Student: The target is the Prs ADP-ribosylating toxin from Sphingobium sp.

Target sequence: MTTSFWRIATDARTYEADDLSGAGAKITGGRWNEVGVAIVYAASSRALACLETVVHLNSGGLPLNRYLVEIEVPDEVLASAEVATPGNLPVGWDAEPAGRVSISFGSQWAQSQRTALLLVPSVIVPEETNLLINPAHPDAKGIKARKVRKWLYDPRMIRKA

Starting binder sequence: QYNVSEKELLEIVNDMQEAYINASSAYDIAEKKERVFAAVKAEGYKISKEDYDRLFDELFENQ

Predicted starting complex, target first:
Amino acid sequence: MTTSFWRIATDARTYEADDLSGAGAKITGGRWNEVGVAIVYAASSRALACLETVVHLNSGGLPLNRYLVEIEVPDEVLASAEVATPGNLPVGWDAEPAGRVSISFGSQWAQSQRTALLLVPSVIVPEETNLLINPAHPDAKGIKARKVRKWLYDPRMIRKA
Amino acid sequence: QYNVSEKELLEIVNDMQEAYINASSAYDIAEKKERVFAAVKAEGYKISKEDYDRLFDELFENQ
Repeated sequence: MTTSFWRIATDARTYEADDLSGAGAKITGGRWNEVGVAIVYAASSRALACLETVVHLNSGGLPLNRYLVEIEVPDEVLASAEVATPGNLPVGWDAEPAGRVSISFGSQWAQSQRTALLLVPSVIVPEETNLLINPAHPDAKGIKARKVRKWLYDPRMIRKA
Repeated sequence: QYNVSEKELLEIVNDMQEAYINASSAYDIAEKKERVFAAVKAEGYKISKEDYDRLFDELFENQ
């Protein structure tokens, strides 16, 4: 059996929205990874996936050409996930913008390859969970992703400049 | 005017928006601008740095 996680992403020139290589995050870095470290970010719900992207949008308008991506994780792989919580994470994990604490934590986890998955709290909704996938870990090979549909952001989500 | 075709410009904008969201953890706008440029280069687009800088500022001004 599988558990679904969610991503909102686009087709880039060299990879599709349902890519599981972590190529995008490897290039840019993120809250939980340094530049050069590949991980895949996913949310525990479609609503959280939306919120995680929309909070970073400013006066540039809502992105077009986005897909809702379902990431299906085998339950046995999920059962082996490392779990980080607000209670067991080092102080500063939730810094905005992201600080050394969360970036180092996620990068060291990925480089260690001790698990395929890391569950982390959302900085935006700390009671809810995001999933980090290490694409280099052997158990990540059982994870499947697919484009479910186009994702249209509601225009009321546009921030005032 | 940008030194790329209209079709390519739209593709660059699409990829810049994705990279901008991904680079949301960068400490300041200058670092974010660098990381987004790295993504544009990694995709093989041939936009000049001058044109990229203007496009970035147009898309993400007041960040």

Tutor: All structures and binding changes here come from a model's predictions for each variant, not from measurements.

Student: What does Y to M at position 27, in a binder loop, do?

Tutor: The predicted effect is negative, so the starting design remains the parent. Either side chain only grazes target P97. Nearby contacts rearrange, with binder I21 leaving target L57 and binder N22 leaving target T28, so the cost may be indirect.

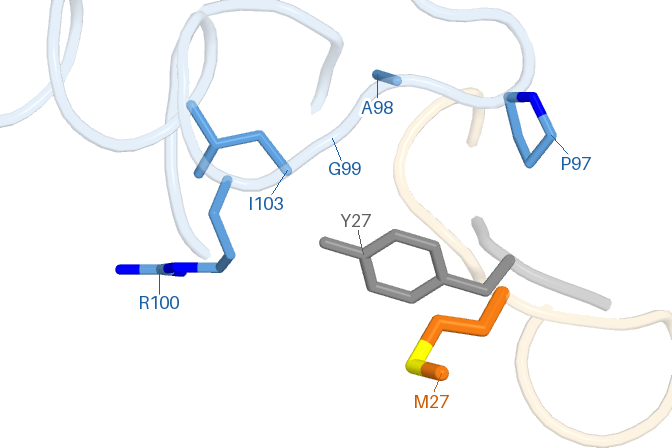
Y to M at position 27, with the old side chain gray, the new one orange, and target residues including P97 and A98 blue. Only one of the repeated predictions is pictured each time, with dashes for its possible hydrogen bonds; a bond that most other predictions lack is treated as absent in the text.

Student: And D to I at position 15, in helix 1?

Tutor: Computed binding goes up, and this mutant becomes the parent. Both residues rest against target A12, but isoleucine probably suits that nonpolar methyl group better than a charged aspartate does. Binder E43 also gains contact with the same alanine.

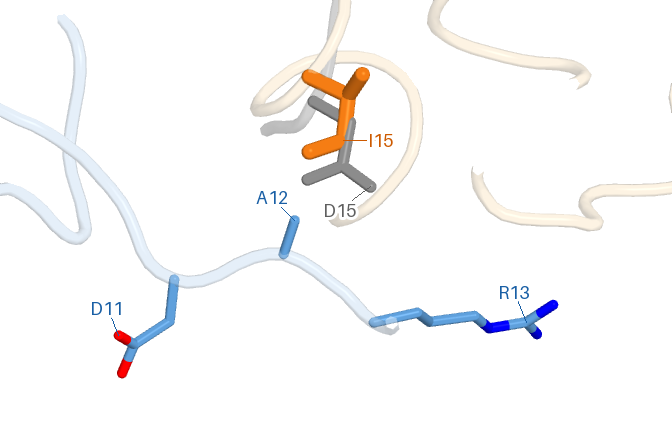
D to I at position 15, beside target D11, A12 and R13.

Student: What about K to E at position 7, in the same helix?

Tutor: The predicted effect is neutral, and the parent stays. Neither residue has a lasting contact with the target, which may be why reversing the charge matters so little.

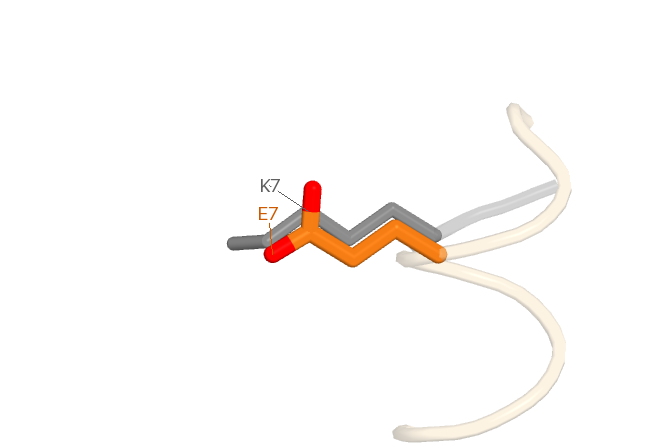
K to E at position 7, with no target residue close enough to draw.

Student: Suppose we combine E to A at position 18, R to K at 35 and E to D at 43?

Tutor: That is predicted to impair binding and is dropped. Alanine loses the salt bridge to target R66. In helix 2, lysine keeps the hydrogen bond to target T28's backbone but loses packing there and at V35, while aspartate preserves most of the glutamate's contacts. Any of the three could contribute.

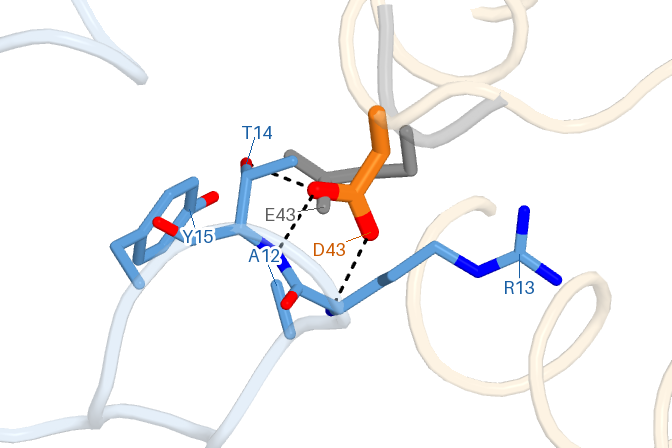
E to D at position 43, beside target A12, R13, T14 and Y15.

Student: How about N to D at position 3, E to D at 18 and E to I at 61?

Tutor: Computed binding goes up slightly, and all three carry forward. The shorter binder D18 still meets target T10 but gives up the salt bridge to R66, so that bridge appears dispensable. Binder positions 3 and 61 have no persistent target contact before or after. The contacts don't explain the gain.

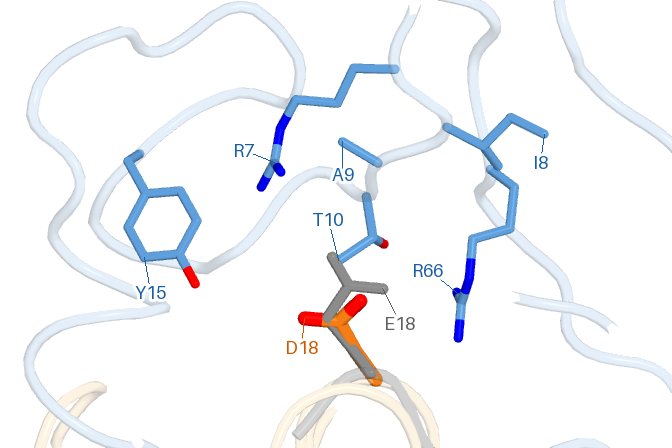
E to D at position 18, with target residues including T10 and R66.

Student: What happens with E to Q at position 43?

Tutor: Computed binding is about level, so the parent keeps glutamate. Glutamine has a similar length and makes the same hydrogen bonds to the backbone of target R13 and T14 and to the T14 side chain. This suggests that reach and hydrogen bonding matter more here than charge.

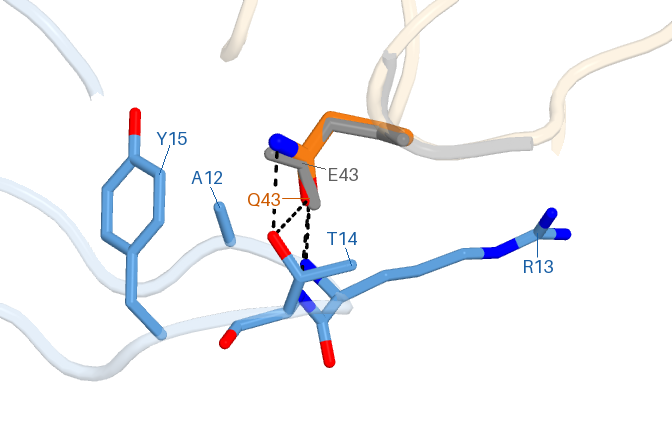
E to Q at position 43, next to target A12 through Y15.

Student: And Y to P at position 27?

Tutor: It is predicted to improve binding, making this the new parent. Neither residue holds a contact with the target in this comparison. Proline restricts the backbone and might steady the loop carrying binder S24 and S25, though the contacts themselves offer no explanation.

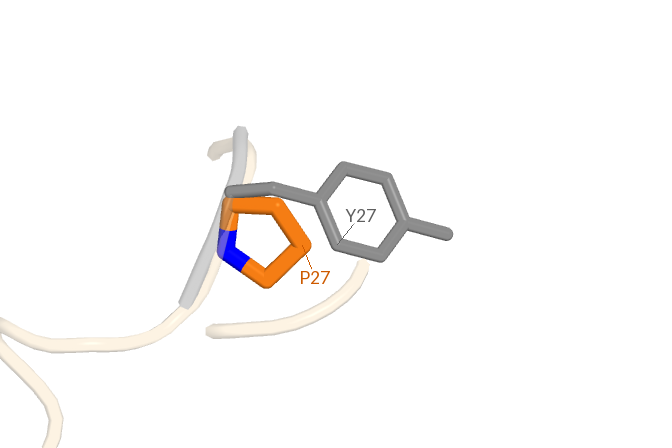
Y to P at position 27, with no target residue near enough to show.

Student: What about I to L at position 21, S to V at 25 and Q to Y at 63?

Tutor: The predicted effect is strongly negative, and none is kept. Leucine loses contact with target L57. Valine lacks serine's hydroxyl, and the hydrogen bond to target G30's backbone disappears. Tyrosine adds hydrogen bonds to the backbone of target S59 and G60. The losses may outweigh that addition, but no single mutation can be blamed.

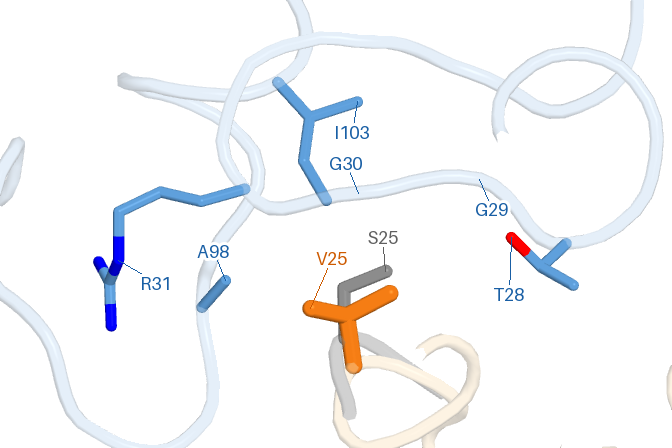
S to V at position 25, among target residues including G30 and A98.

Student: Then S to G at position 24, E to Q at 43 and I to E at 61?

Tutor: Computed binding goes down, so the parent stands. Glycine loses serine's contact with target H56 and only brushes P97 and A98. Binder Q43 retains the glutamate's contacts, and position 61 still has no regular partner. Since glutamine alone is neutral in an earlier parent, a looser loop from glycine is a plausible cause, though position 61 could matter too.

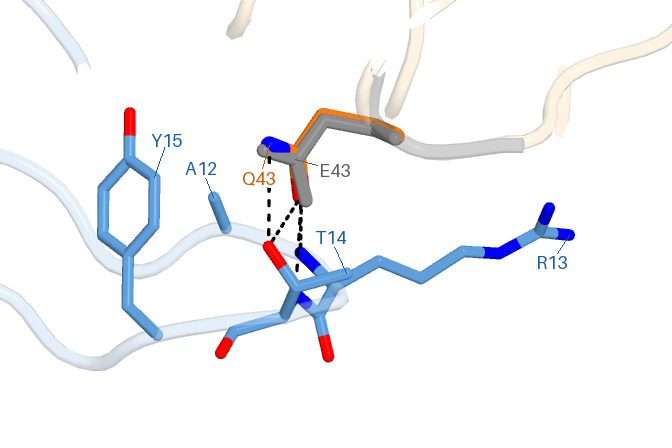
E to Q at position 43, facing target A12, R13, T14 and Y15.

Student: What does Q to L at position 63, the binder's C terminus, do?

Tutor: It is predicted to leave binding much the same and isn't retained. Glutamine only skims target S59 and G60, whereas leucine lies against both and N58. Extra contact at a chain end, which is often mobile, may be worth little.

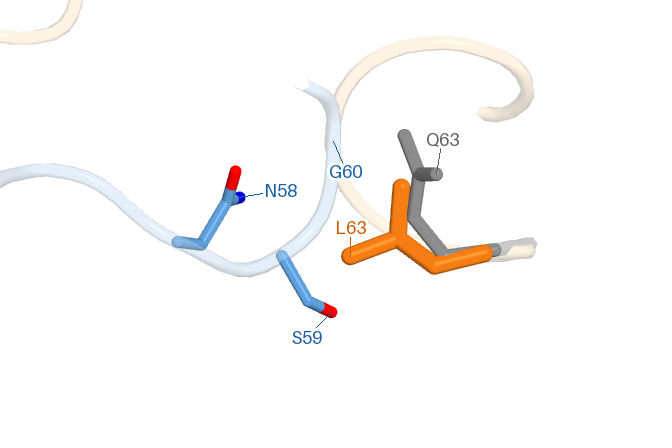
Q to L at position 63, beside target N58, S59 and G60.

Student: How about N to H at position 14, S to Q at 24 and E to T at 43?

Tutor: Computed binding goes down sharply, and the mutant is discarded. Histidine touches target L64 and N65 but loses asparagine's hydrogen bonds to T10, R66 and the D11 backbone. The short threonine loses those to target R13 and T14. Glutamine gains one to target H56. Disrupting both polar networks is a likely cause, though their shares can't be separated.

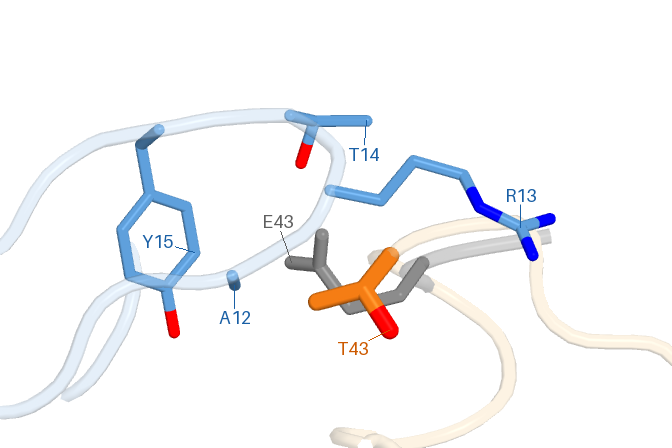
E to T at position 43, near target A12 through Y15.

Student: And Y to Q at position 20, A to Y at 23 and E to Y at 43?

Tutor: Together they are predicted to impair binding greatly, so the parent is unchanged. Binder Q20 gains a hydrogen bond to target N58, and binder Y23 makes only glancing contact. Binder Y43 trades the hydrogen bonds with target R13 and T14 for one with Y15. The whole binder shifts, perhaps to accommodate the added bulk, and its N14 loses hydrogen bonds to target T10 and D11.

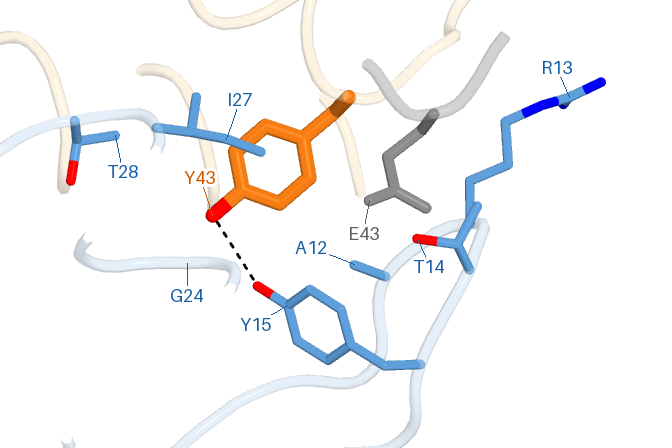
E to Y at position 43, with target residues including R13, T14, Y15 and I27.

Student: What about A to I at position 19, in helix 1?

Tutor: The predicted effect is strongly negative, and alanine stays. It scarcely reaches target T28, while isoleucine presses against it. Meanwhile binder N22 loses that threonine, binder S24 leaves target H56, and binder N14 loses its hydrogen bond to target D11. The branched side chain probably needs more room than this spot allows.

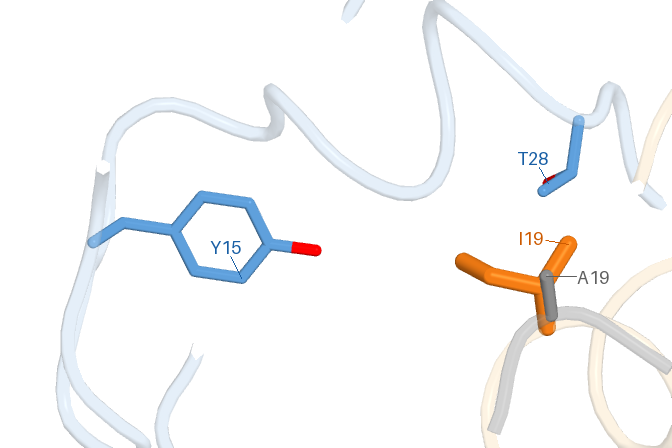
A to I at position 19, beside target Y15 and T28.

Student: Suppose we take S to F at position 24, R to K at 35 and K to E at 49?

Tutor: Computed binding goes down steeply, and none carries forward. Phenylalanine leaves target H56 for G29, G30, A98 and I103, while binder S25 loses its hold on target G30. Lysine again loses target V35, and binder position 49 stays out of contact. The ring may displace its neighbor, but the earlier mutant containing K35 also loses the G30 contact, so the cause is uncertain.

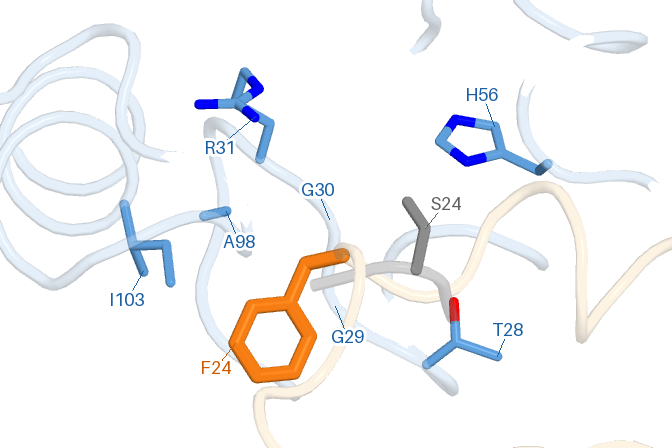
S to F at position 24, among target residues including G30, H56, A98 and I103.

Student: What happens with N to Y at position 22?

Tutor: Computed binding hardly moves, so asparagine remains. Tyrosine exchanges contact with target T28 for a hydrogen bond to target R7 and packing against Y41. Binder I21 and S24 lose contacts with target L57 and H56, respectively, so gains and losses may cancel.

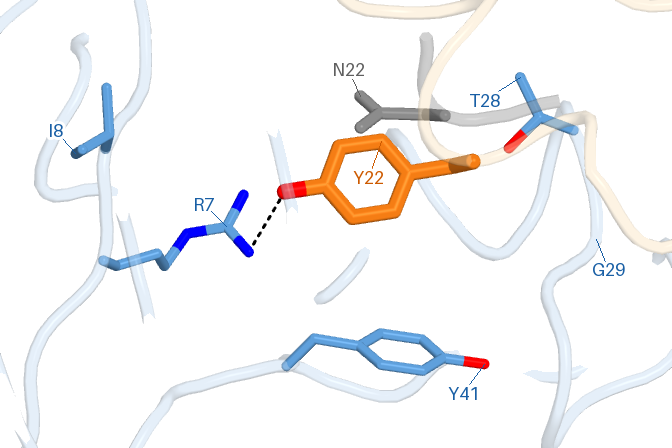
N to Y at position 22, with target residues including R7, T28 and Y41.

Student: And I to S at position 21, E to Q at 43 and E to K at 58?

Tutor: The predicted effect is slightly positive, and this mutant becomes the parent. Isoleucine sits against target T53, H56 and L57, whereas serine only grazes the latter two. Binder Q43 keeps the hydrogen bonds, and position 58, in helix 3, has no stable target contact either way. Binder N14 gains contact with target N65, but the contacts give no clear reason for the improvement.

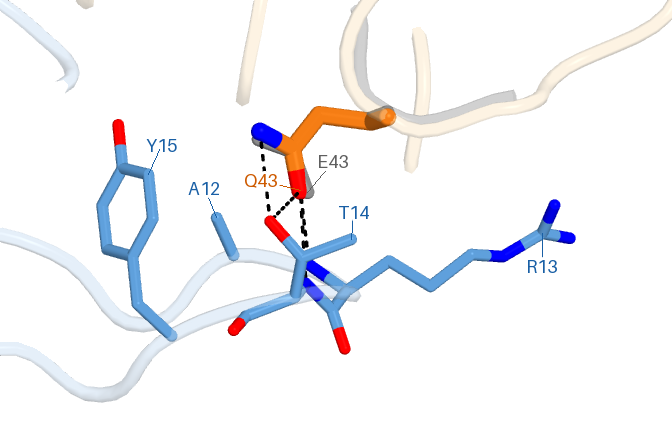
E to Q at position 43, alongside target A12, R13, T14 and Y15.

Student: What does I to G at position 15 do?

Tutor: It is predicted to impair binding slightly, so isoleucine stays. Glycine has no side chain to cover target A12, and binder Q43 also loses contact with that alanine. Together with the aspartate comparison, this suggests that a nonpolar side chain is useful here.

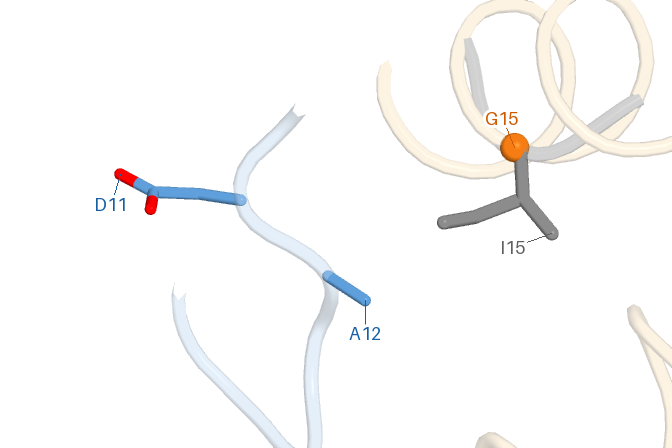
I to G at position 15, beside target D11 and A12.

Student: Which design is best overall?

Tutor: The current parent, whose computed binding is far above the starting design's, with a confidently predicted interface. It carries N to D at position 3, D to I at 15, E to D at 18, I to S at 21, Y to P at 27, E to Q at 43, E to K at 58 and E to I at 61.

Its sequence is: QYDVSEKELLEIVNIMQDAYSNASSAPDIAEKKERVFAAVKAQGYKISKEDYDRLFDKLFINQ

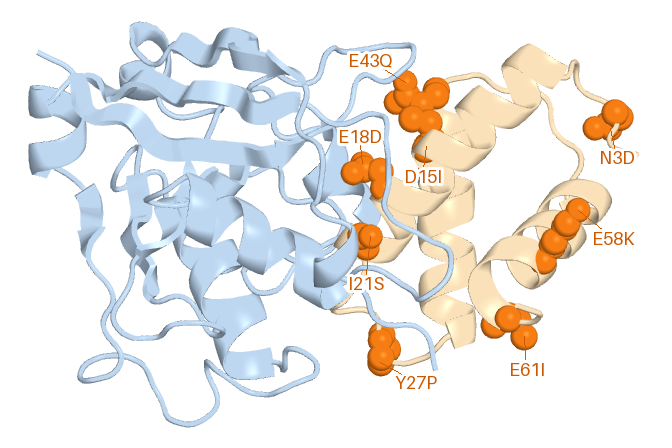
The final complex, with the target pale blue, the binder pale orange, and side chains that differ from the start as orange spheres.

Student: So what does this target want from a binder?

Tutor: The predictions favor hydrogen bonds to the target's loops, supported by modest packing. Along target T10 to T14, that means asparagine at binder position 14 and glutamate or glutamine at 43, with isoleucine at 15 covering target A12. Binder E8 forms a salt bridge with target R13, binder Y45 leans on that arginine, and binder D18 meets target T10.

Around target T28 and G30, they favor keeping binder R35 and S25 as hydrogen bond partners for the backbone, with a small alanine at binder position 19, serine at 24 and proline at 27.

They argue against added bulk at binder position 19. Shorter or aromatic residues at 43 and replacements at 14, 24, 25 or 35 also look risky, though that evidence comes only from combined mutations. New contacts from larger residues at 22 or 63 bring no predicted gain by themselves.